Editing a nanobody against a halobacterial DUF433 protein

The target, a DUF433 domain-containing protein from Halobacteria (possibly one domain of it): MAEIVKTEGVLGGKARLDGRRIAVLDIAERVLDHGRTPEHVVDQLDITLAEVYAALAYYYEHIDEMNAARERRRERDEQLRRESKAPETIEQ

The starting binder, a nanobody (VHH) of 116 residues: QVQLQESGGGLVQAGGSLRLSCVASGRSISNDLMVWFRQAPGKERKFVAAIIGGKPAYAESVKGRFTISRDNAKNTVHLQMNSLKPEDTAVYYCHSIDLSRRAAYWGKGTQVTVSS

Here is the predicted structure of the unmutated complex.
Amino acid sequence: MAEIVKTEGVLGGKARLDGRRIAVLDIAERVLDHGRTPEHVVDQLDITLAEVYAALAYYYEHIDEMNAARERRRERDEQLRRESKAPETIEQ
Amino acid sequence: QVQLQESGGGLVQAGGSLRLSCVASGRSISNDLMVWFRQAPGKERKFVAAIIGGKPAYAESVKGRFTISRDNAKNTVHLQMNSLKPEDTAVYYCHSIDLSRRAAYWGKGTQVTVSS
């Protein structure tokens, strides 16, 4: 369904596709950050083209929310990378 | 810097047809993700149809009845609406998303009313 919903207890309340556990940001990063075509994302995530377009539209309608979500994801990913590399280095 | 103007709305009986147009000025929308949304009174805006690069997609509730198209020479997007139902009654908004500049623009909306 090409609707965007937020549900307490599903993906931490993040904006997502209705009927799926796929966040708007998961779709938007693939297209905008990684250069994937919408059709590729359809294939990759087993969703519809309408769902990809709806997620992109939501992203730009809620840019402050999405920018905050991007920053939290980047900080978390960088922290996880530092933590992973630190244990490997320390083992020696 | 981009202005979008919708037209073609009106009052129509159930089963009838309307053709909406969205004309852009200020810049070319030929590479934009163009979206039609609709909003019934007191409800959230809902996705209807979208097109980028000549590849349309539709909400399930309108698939087979509505057709989105684009005329790049006229900087215009259309929504052909057939087999209209009372639940299609809403203000229809044109939305232009410039993915490369990460900017988006809304039209003013056009009212569509479908009587039973």

The site was mostly helical, comprising target Val31, Leu32, Pro38, Glu39, Leu49, Ala50, Tyr53, Ala54, Leu56, Ala57, Tyr60 and Glu61, with Ala2 and Glu3 in a loop. At the start, the binder's CDR1, CDR2 and framework Phe47 gathered around target Tyr53, while CDR3 lay against target Tyr60. Residues are numbered sequentially along each chain, not by an antibody scheme.

All structures and outcomes here are predictions, and none was tested by experiment. Each variant was made from, and compared with, the best design up to that point, called the working design.

1. A57V, in CDR2, was predicted to be deleterious. Binder Ala57 had nestled against target Leu49, Ala50 and Tyr53, and with valine the nanobody could no longer be placed reliably. Valine branches right next to the backbone, and this spot may have had room for little more than a methyl group.

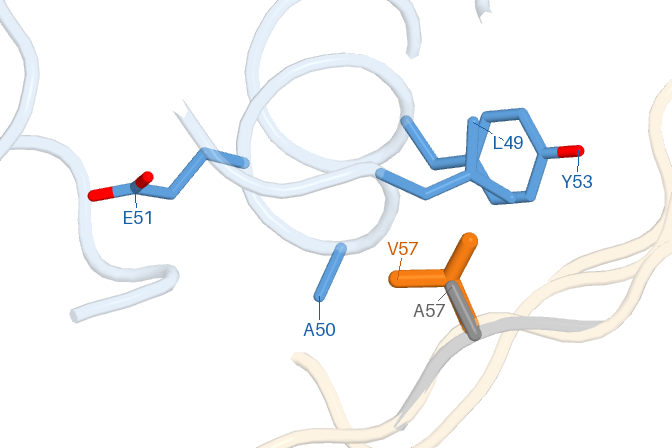
A57V overlaid on the earlier design's pose near target Leu49, Ala50 and Tyr53, with the old side chain gray, the new one orange and target residues blue. These views use one predicted model apiece and draw its polar contacts as dashes; some don't hold up in repeat predictions, and the text doesn't count them.

2. A57F ranked worse and gave no dependable model of the complex. Phenylalanine is hydrophobic, like the patch formed by target Leu49, Ala50 and Tyr53, but it is far larger than the alanine that had sat there. Matching chemistry probably could not make up for a lack of space.

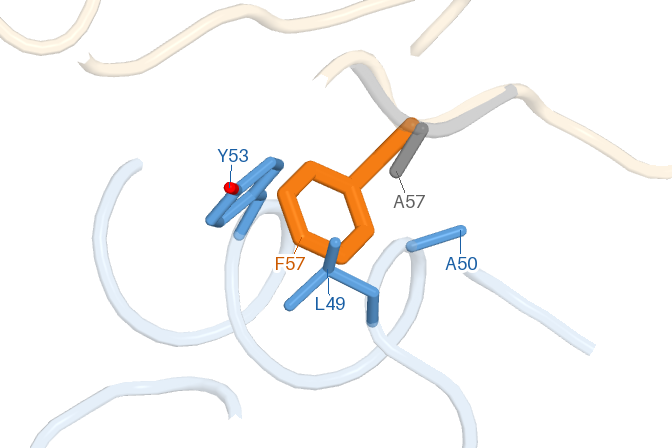
A57F overlaid on the earlier pose, with target Leu49, Ala50 and Tyr53.

3. I51Y, also in CDR2, was computed to be unfavorable. Binder Ile51 had only grazed target Tyr53, yet the variant's position on the target became uncertain. So slight a contact does not explain the result. This residue usually points into a nanobody's own core, where a ring might have disturbed the base of the loop.

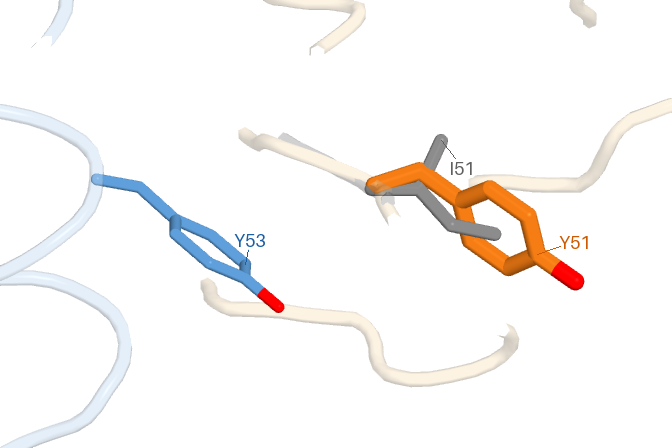
I51Y overlaid on the earlier pose, with target Tyr53.

4. The pair V35I and R102K was inferior by the score, and no convincing pose emerged. Binder Val35, in CDR1, had made no consistent target contact. Binder Arg102, in CDR3, had formed a salt bridge with target Asp33 and leaned on target Tyr60, while lying near the like charge of target Arg70. Lysine keeps the charge but lacks the flat guanidinium group that suits an aromatic neighbor. Either edit could have been responsible.

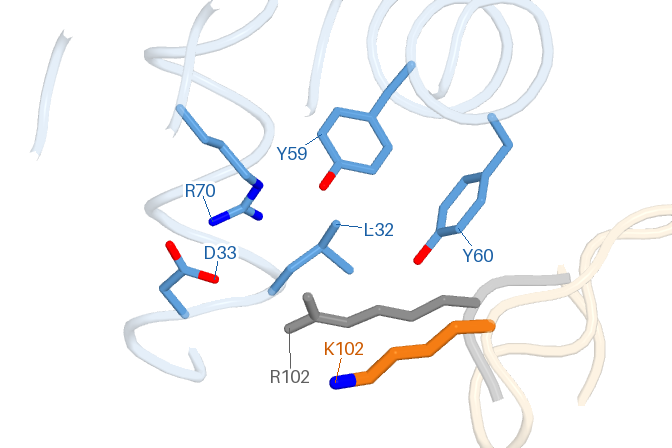
R102K overlaid on the earlier pose, with target residues including Asp33, Tyr60 and Arg70.

5. P56S was predicted to destabilize the complex. Binder Pro56, in CDR2, had merely brushed target Leu49 and Tyr53, but the serine variant did not settle into a trustworthy pose. Proline restricts the backbone, so it may have held its neighbors, binder Lys55 and Ala57, in place against the target.

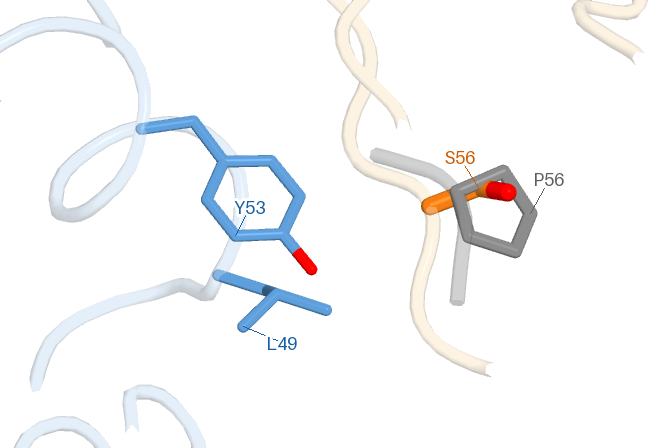
P56S overlaid on the earlier pose, with target Leu49 and Tyr53.

6. P56A also ranked worse, again leaving the docking in doubt. Alanine has no hydroxyl, so serine's polarity was unlikely to be the whole problem at this position. Both edits removed the proline ring, which suggested that loop shape mattered more than the faint contact with target Leu49 and Tyr53.

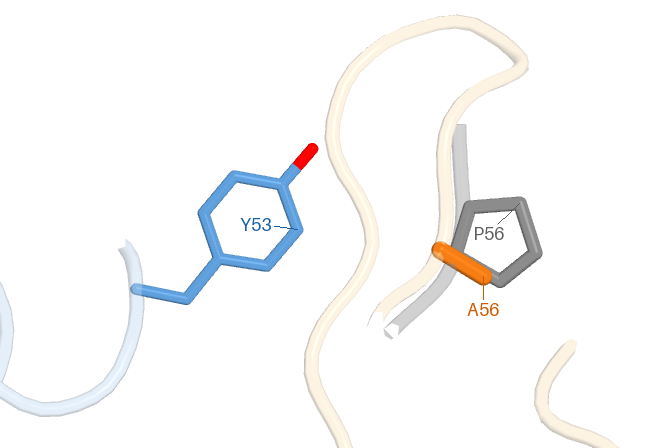
P56A overlaid on the earlier pose, with target Tyr53.

7. I51F was computed to be unfavorable, with no well-defined placement on the target. Binder Ile51 had had little to lose in its glancing contact with target Tyr53. Since phenylalanine and tyrosine both scored below it, aromatic bulk within the nanobody was a likelier cause than tyrosine's hydroxyl.

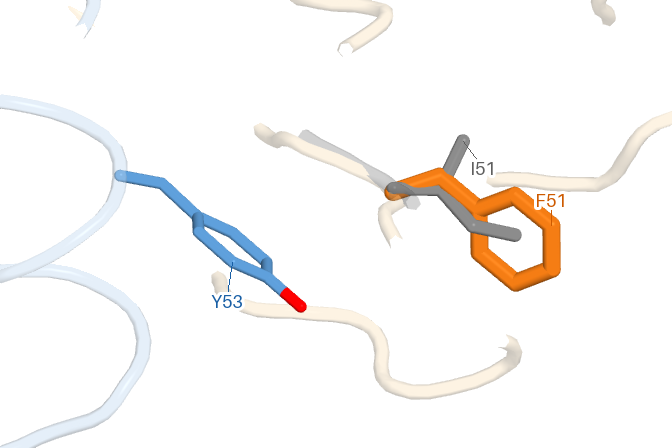
I51F overlaid on the earlier pose, with target Tyr53.

8. Together, L33Y and L99Y were predicted to be deleterious. In CDR1, binder Leu33 had rested on target Tyr53 and Leu56. In CDR3, binder Leu99 had touched target Leu32 and Tyr60, with a backbone hydrogen bond to the latter. The variant could not be docked with confidence. Rigid rings may have fitted poorly where leucines had served, though the two effects could not be separated.

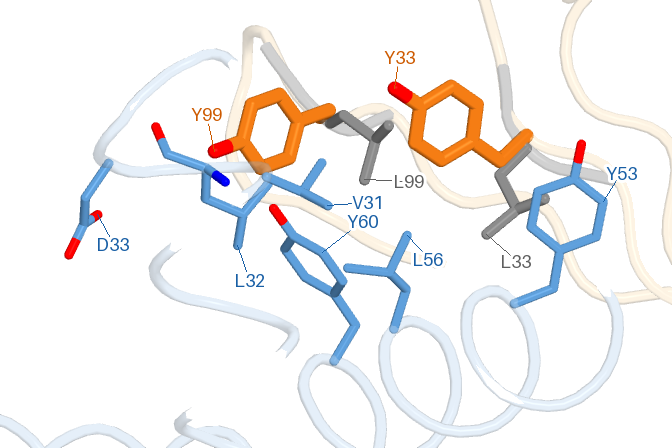
L33Y and L99Y overlaid on the earlier pose, with target residues including Leu32, Tyr53, Leu56 and Tyr60.

9. A57Y was inferior by the score and yielded no reliable pose. Valine, phenylalanine and tyrosine had now all fared worse than binder Ala57. The simplest reading was that CDR2 came so close to target Leu49, Ala50 and Tyr53 that only a very small side chain fitted.

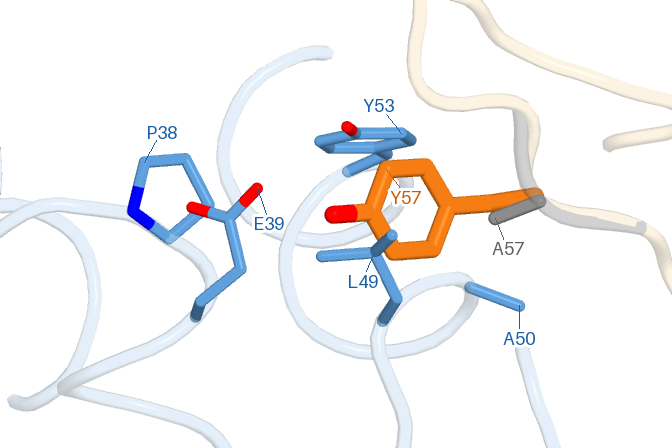
A57Y overlaid on the earlier pose, with target residues including Leu49, Ala50 and Tyr53.

10. The CDR3 edits L99V and A104M ranked worse, and the arrangement of the complex was unresolved. Valine would shorten the reach that had brought binder Leu99 to target Leu32 and Tyr60. Methionine would add bulk where binder Ala104 had just skimmed Tyr60. Lost packing and crowding were both plausible, and neither was tested alone.

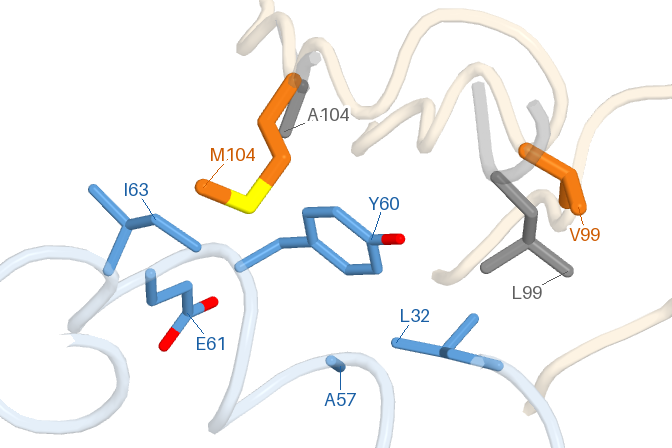
L99V and A104M overlaid on the earlier pose, with target residues including Leu32, Tyr60 and Glu61.

11. R102Y was predicted to destabilize the complex, and its pose was too uncertain to read. Tyrosine could not reproduce the salt bridge from binder Arg102 to target Asp33, and it might have sat differently against target Tyr60. Removing the positive charge near target Arg70 apparently did not compensate.

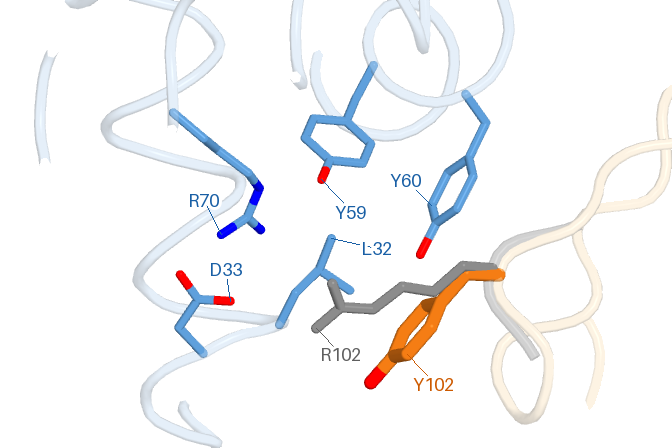
R102Y overlaid on the earlier pose, with target residues including Asp33, Tyr60 and Arg70.

12. L33I was computed to be unfavorable, giving no credible pose. Isoleucine matches leucine in size and hydrophobicity but branches one carbon closer to the backbone. The fit of binder Leu33 against target Tyr53 and Leu56 therefore seemed to depend on its shape.

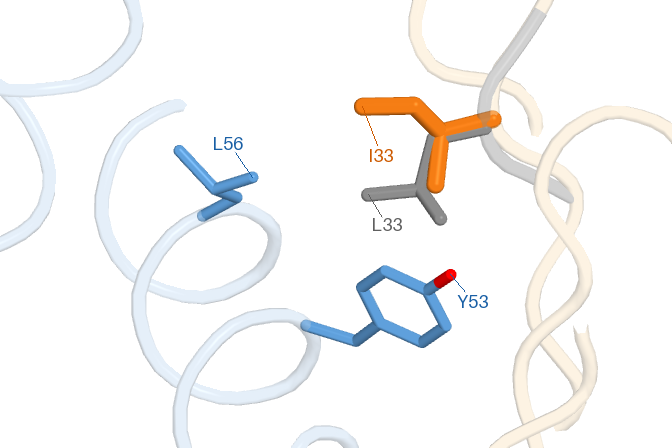
L33I overlaid on the earlier pose, with target Tyr53 and Leu56.

13. A50F, in CDR2, was predicted to be deleterious. Binder Ala50 had lain against target Tyr53, and with phenylalanine there the nanobody found no clear position. Two aromatic rings can pack well together, but this one probably needed space that the target's tyrosine already occupied.

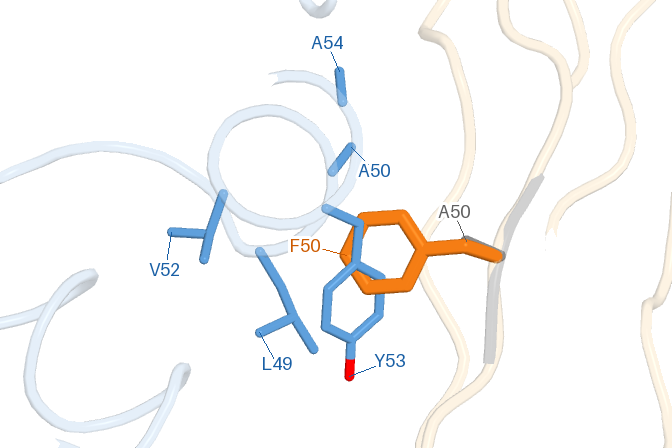
A50F overlaid on the earlier pose, with target Tyr53 and its neighbors Leu49, Ala50, Val52 and Ala54.

14. G54S was predicted to be beneficial, and the variant became the working design. Neither glycine nor serine at this CDR2 position made a lasting contact with the target, so contacts did not account for the gain. Serine allows fewer backbone conformations and may have steadied the loop.

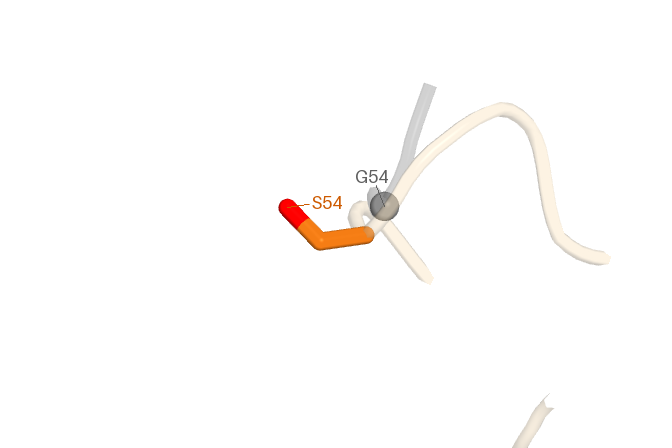
G54S in close-up, with no target residue near enough to be drawn.

15. I52L with L99M ranked far better, and both edits were carried forward. In CDR2, binder Leu52 lay against target Tyr53 as isoleucine had. In CDR3, binder Met99 kept leucine's packing and backbone hydrogen bond with target Tyr60. It also reached target Leu32, which leucine had not done in the G54S design. Elsewhere, binder Phe47 gained a backbone hydrogen bond to target Glu3. A flexible, unbranched methionine may have adapted better to this hydrophobic surface, but the credit belonged to the pair.

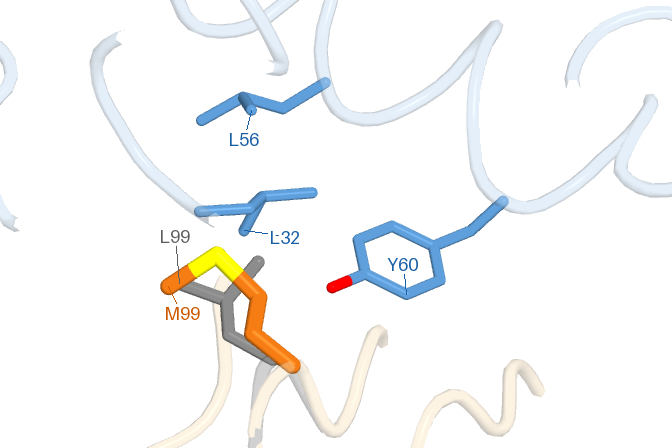
L99M in close-up, with target Leu32, Leu56 and Tyr60.

16. L33I, tried again on the new working design, was computed to be strongly unfavorable and was dropped. This time the contacts could be read: binder Ile33 still met target Tyr53 but no longer touched Leu56. Binder Met99 lost both its packing and its hydrogen bond with target Tyr60, and binder Phe47 lost its bond to target Glu3. Binder Leu52 now met target Pro38, binder Ile97 met target Leu56, and binder Arg102 regained a salt bridge with target Asp33, but these did not offset the losses. Moving one methyl group appeared to have shifted the whole interface.

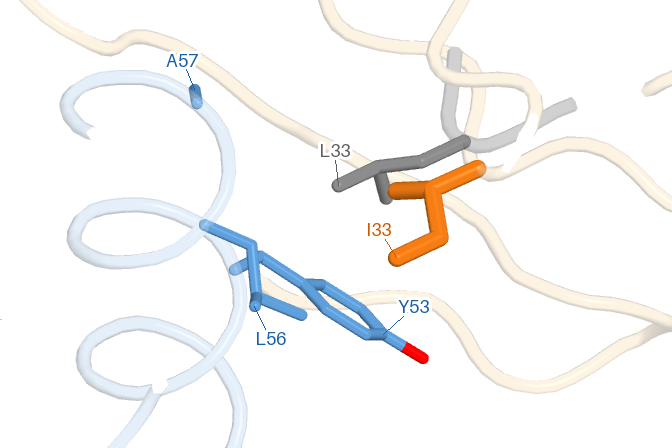
L33I in close-up, with target Tyr53, Leu56 and Ala57.

17. Y58V, in CDR2, was superior by the score and was kept. Binder Tyr58 had been only marginally in touch with target Ala50, and the same was true of valine, so the contacts left the improvement unexplained. Valine favors β-strands and might have supported the backbone next to binder Ala57.

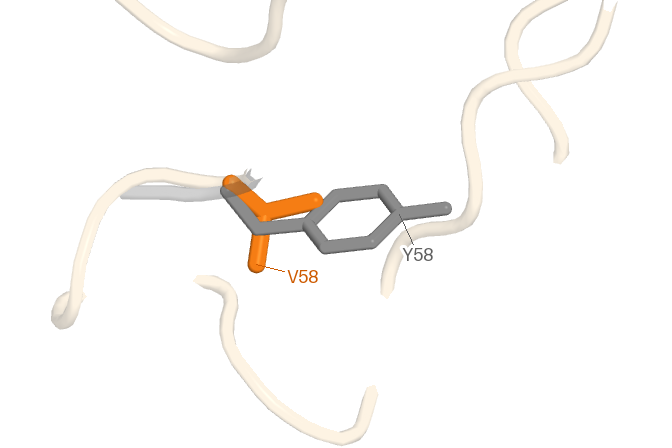
Y58V in close-up, with no target residue near enough to be drawn.

The best design overall carried I52L, G54S, Y58V and L99M. It ranked far better than the starting nanobody, and its interface was predicted with confidence.

Final sequence: QVQLQESGGGLVQAGGSLRLSCVASGRSISNDLMVWFRQAPGKERKFVAAILGSKPAVAESVKGRFTISRDNAKNTVHLQMNSLKPEDTAVYYCHSIDMSRRAAYWGKGTQVTVSS

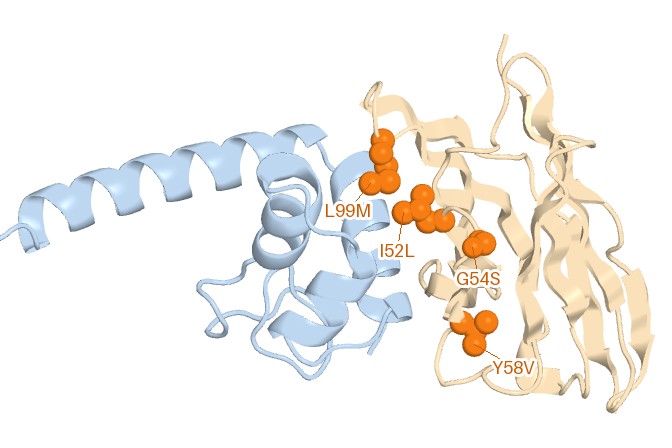
The whole final complex, with the target pale blue, the binder pale orange and side chains that differ from the start shown as orange spheres.

For this target, the predictions favored a close, largely hydrophobic fit around its two tyrosines. Target Tyr53 was enclosed by binder Leu33, Phe47, Ala50, Leu52 and Ala57, with a backbone hydrogen bond from binder Lys55. The preferred side chains were small at binder positions 50 and 57, and leucine at position 33, where it also reached target Leu56. Target Tyr60 was met by the long or aliphatic side chains of binder Ile97, Met99 and Arg102, with a backbone hydrogen bond from Met99. Methionine at 99 and leucine at 52 were supported only as a pair.

Polar contacts flanked this core in the final model. Binder His95 and Trp106 hydrogen-bonded to target Glu61, while binder Lys46 lay against target Glu3 and Phe47 formed a backbone hydrogen bond with it. The salt bridge to target Asp33 was absent, so it did not appear essential. At binder positions with little or no contact, the predictions favored Ile51, Ser54, Pro56 and Val58, perhaps for the shape they gave CDR2. They argued against enlarging binder Ala50 or Ala57, placing an aromatic ring at position 51 or 102, removing Pro56, or exchanging Leu33 for isoleucine.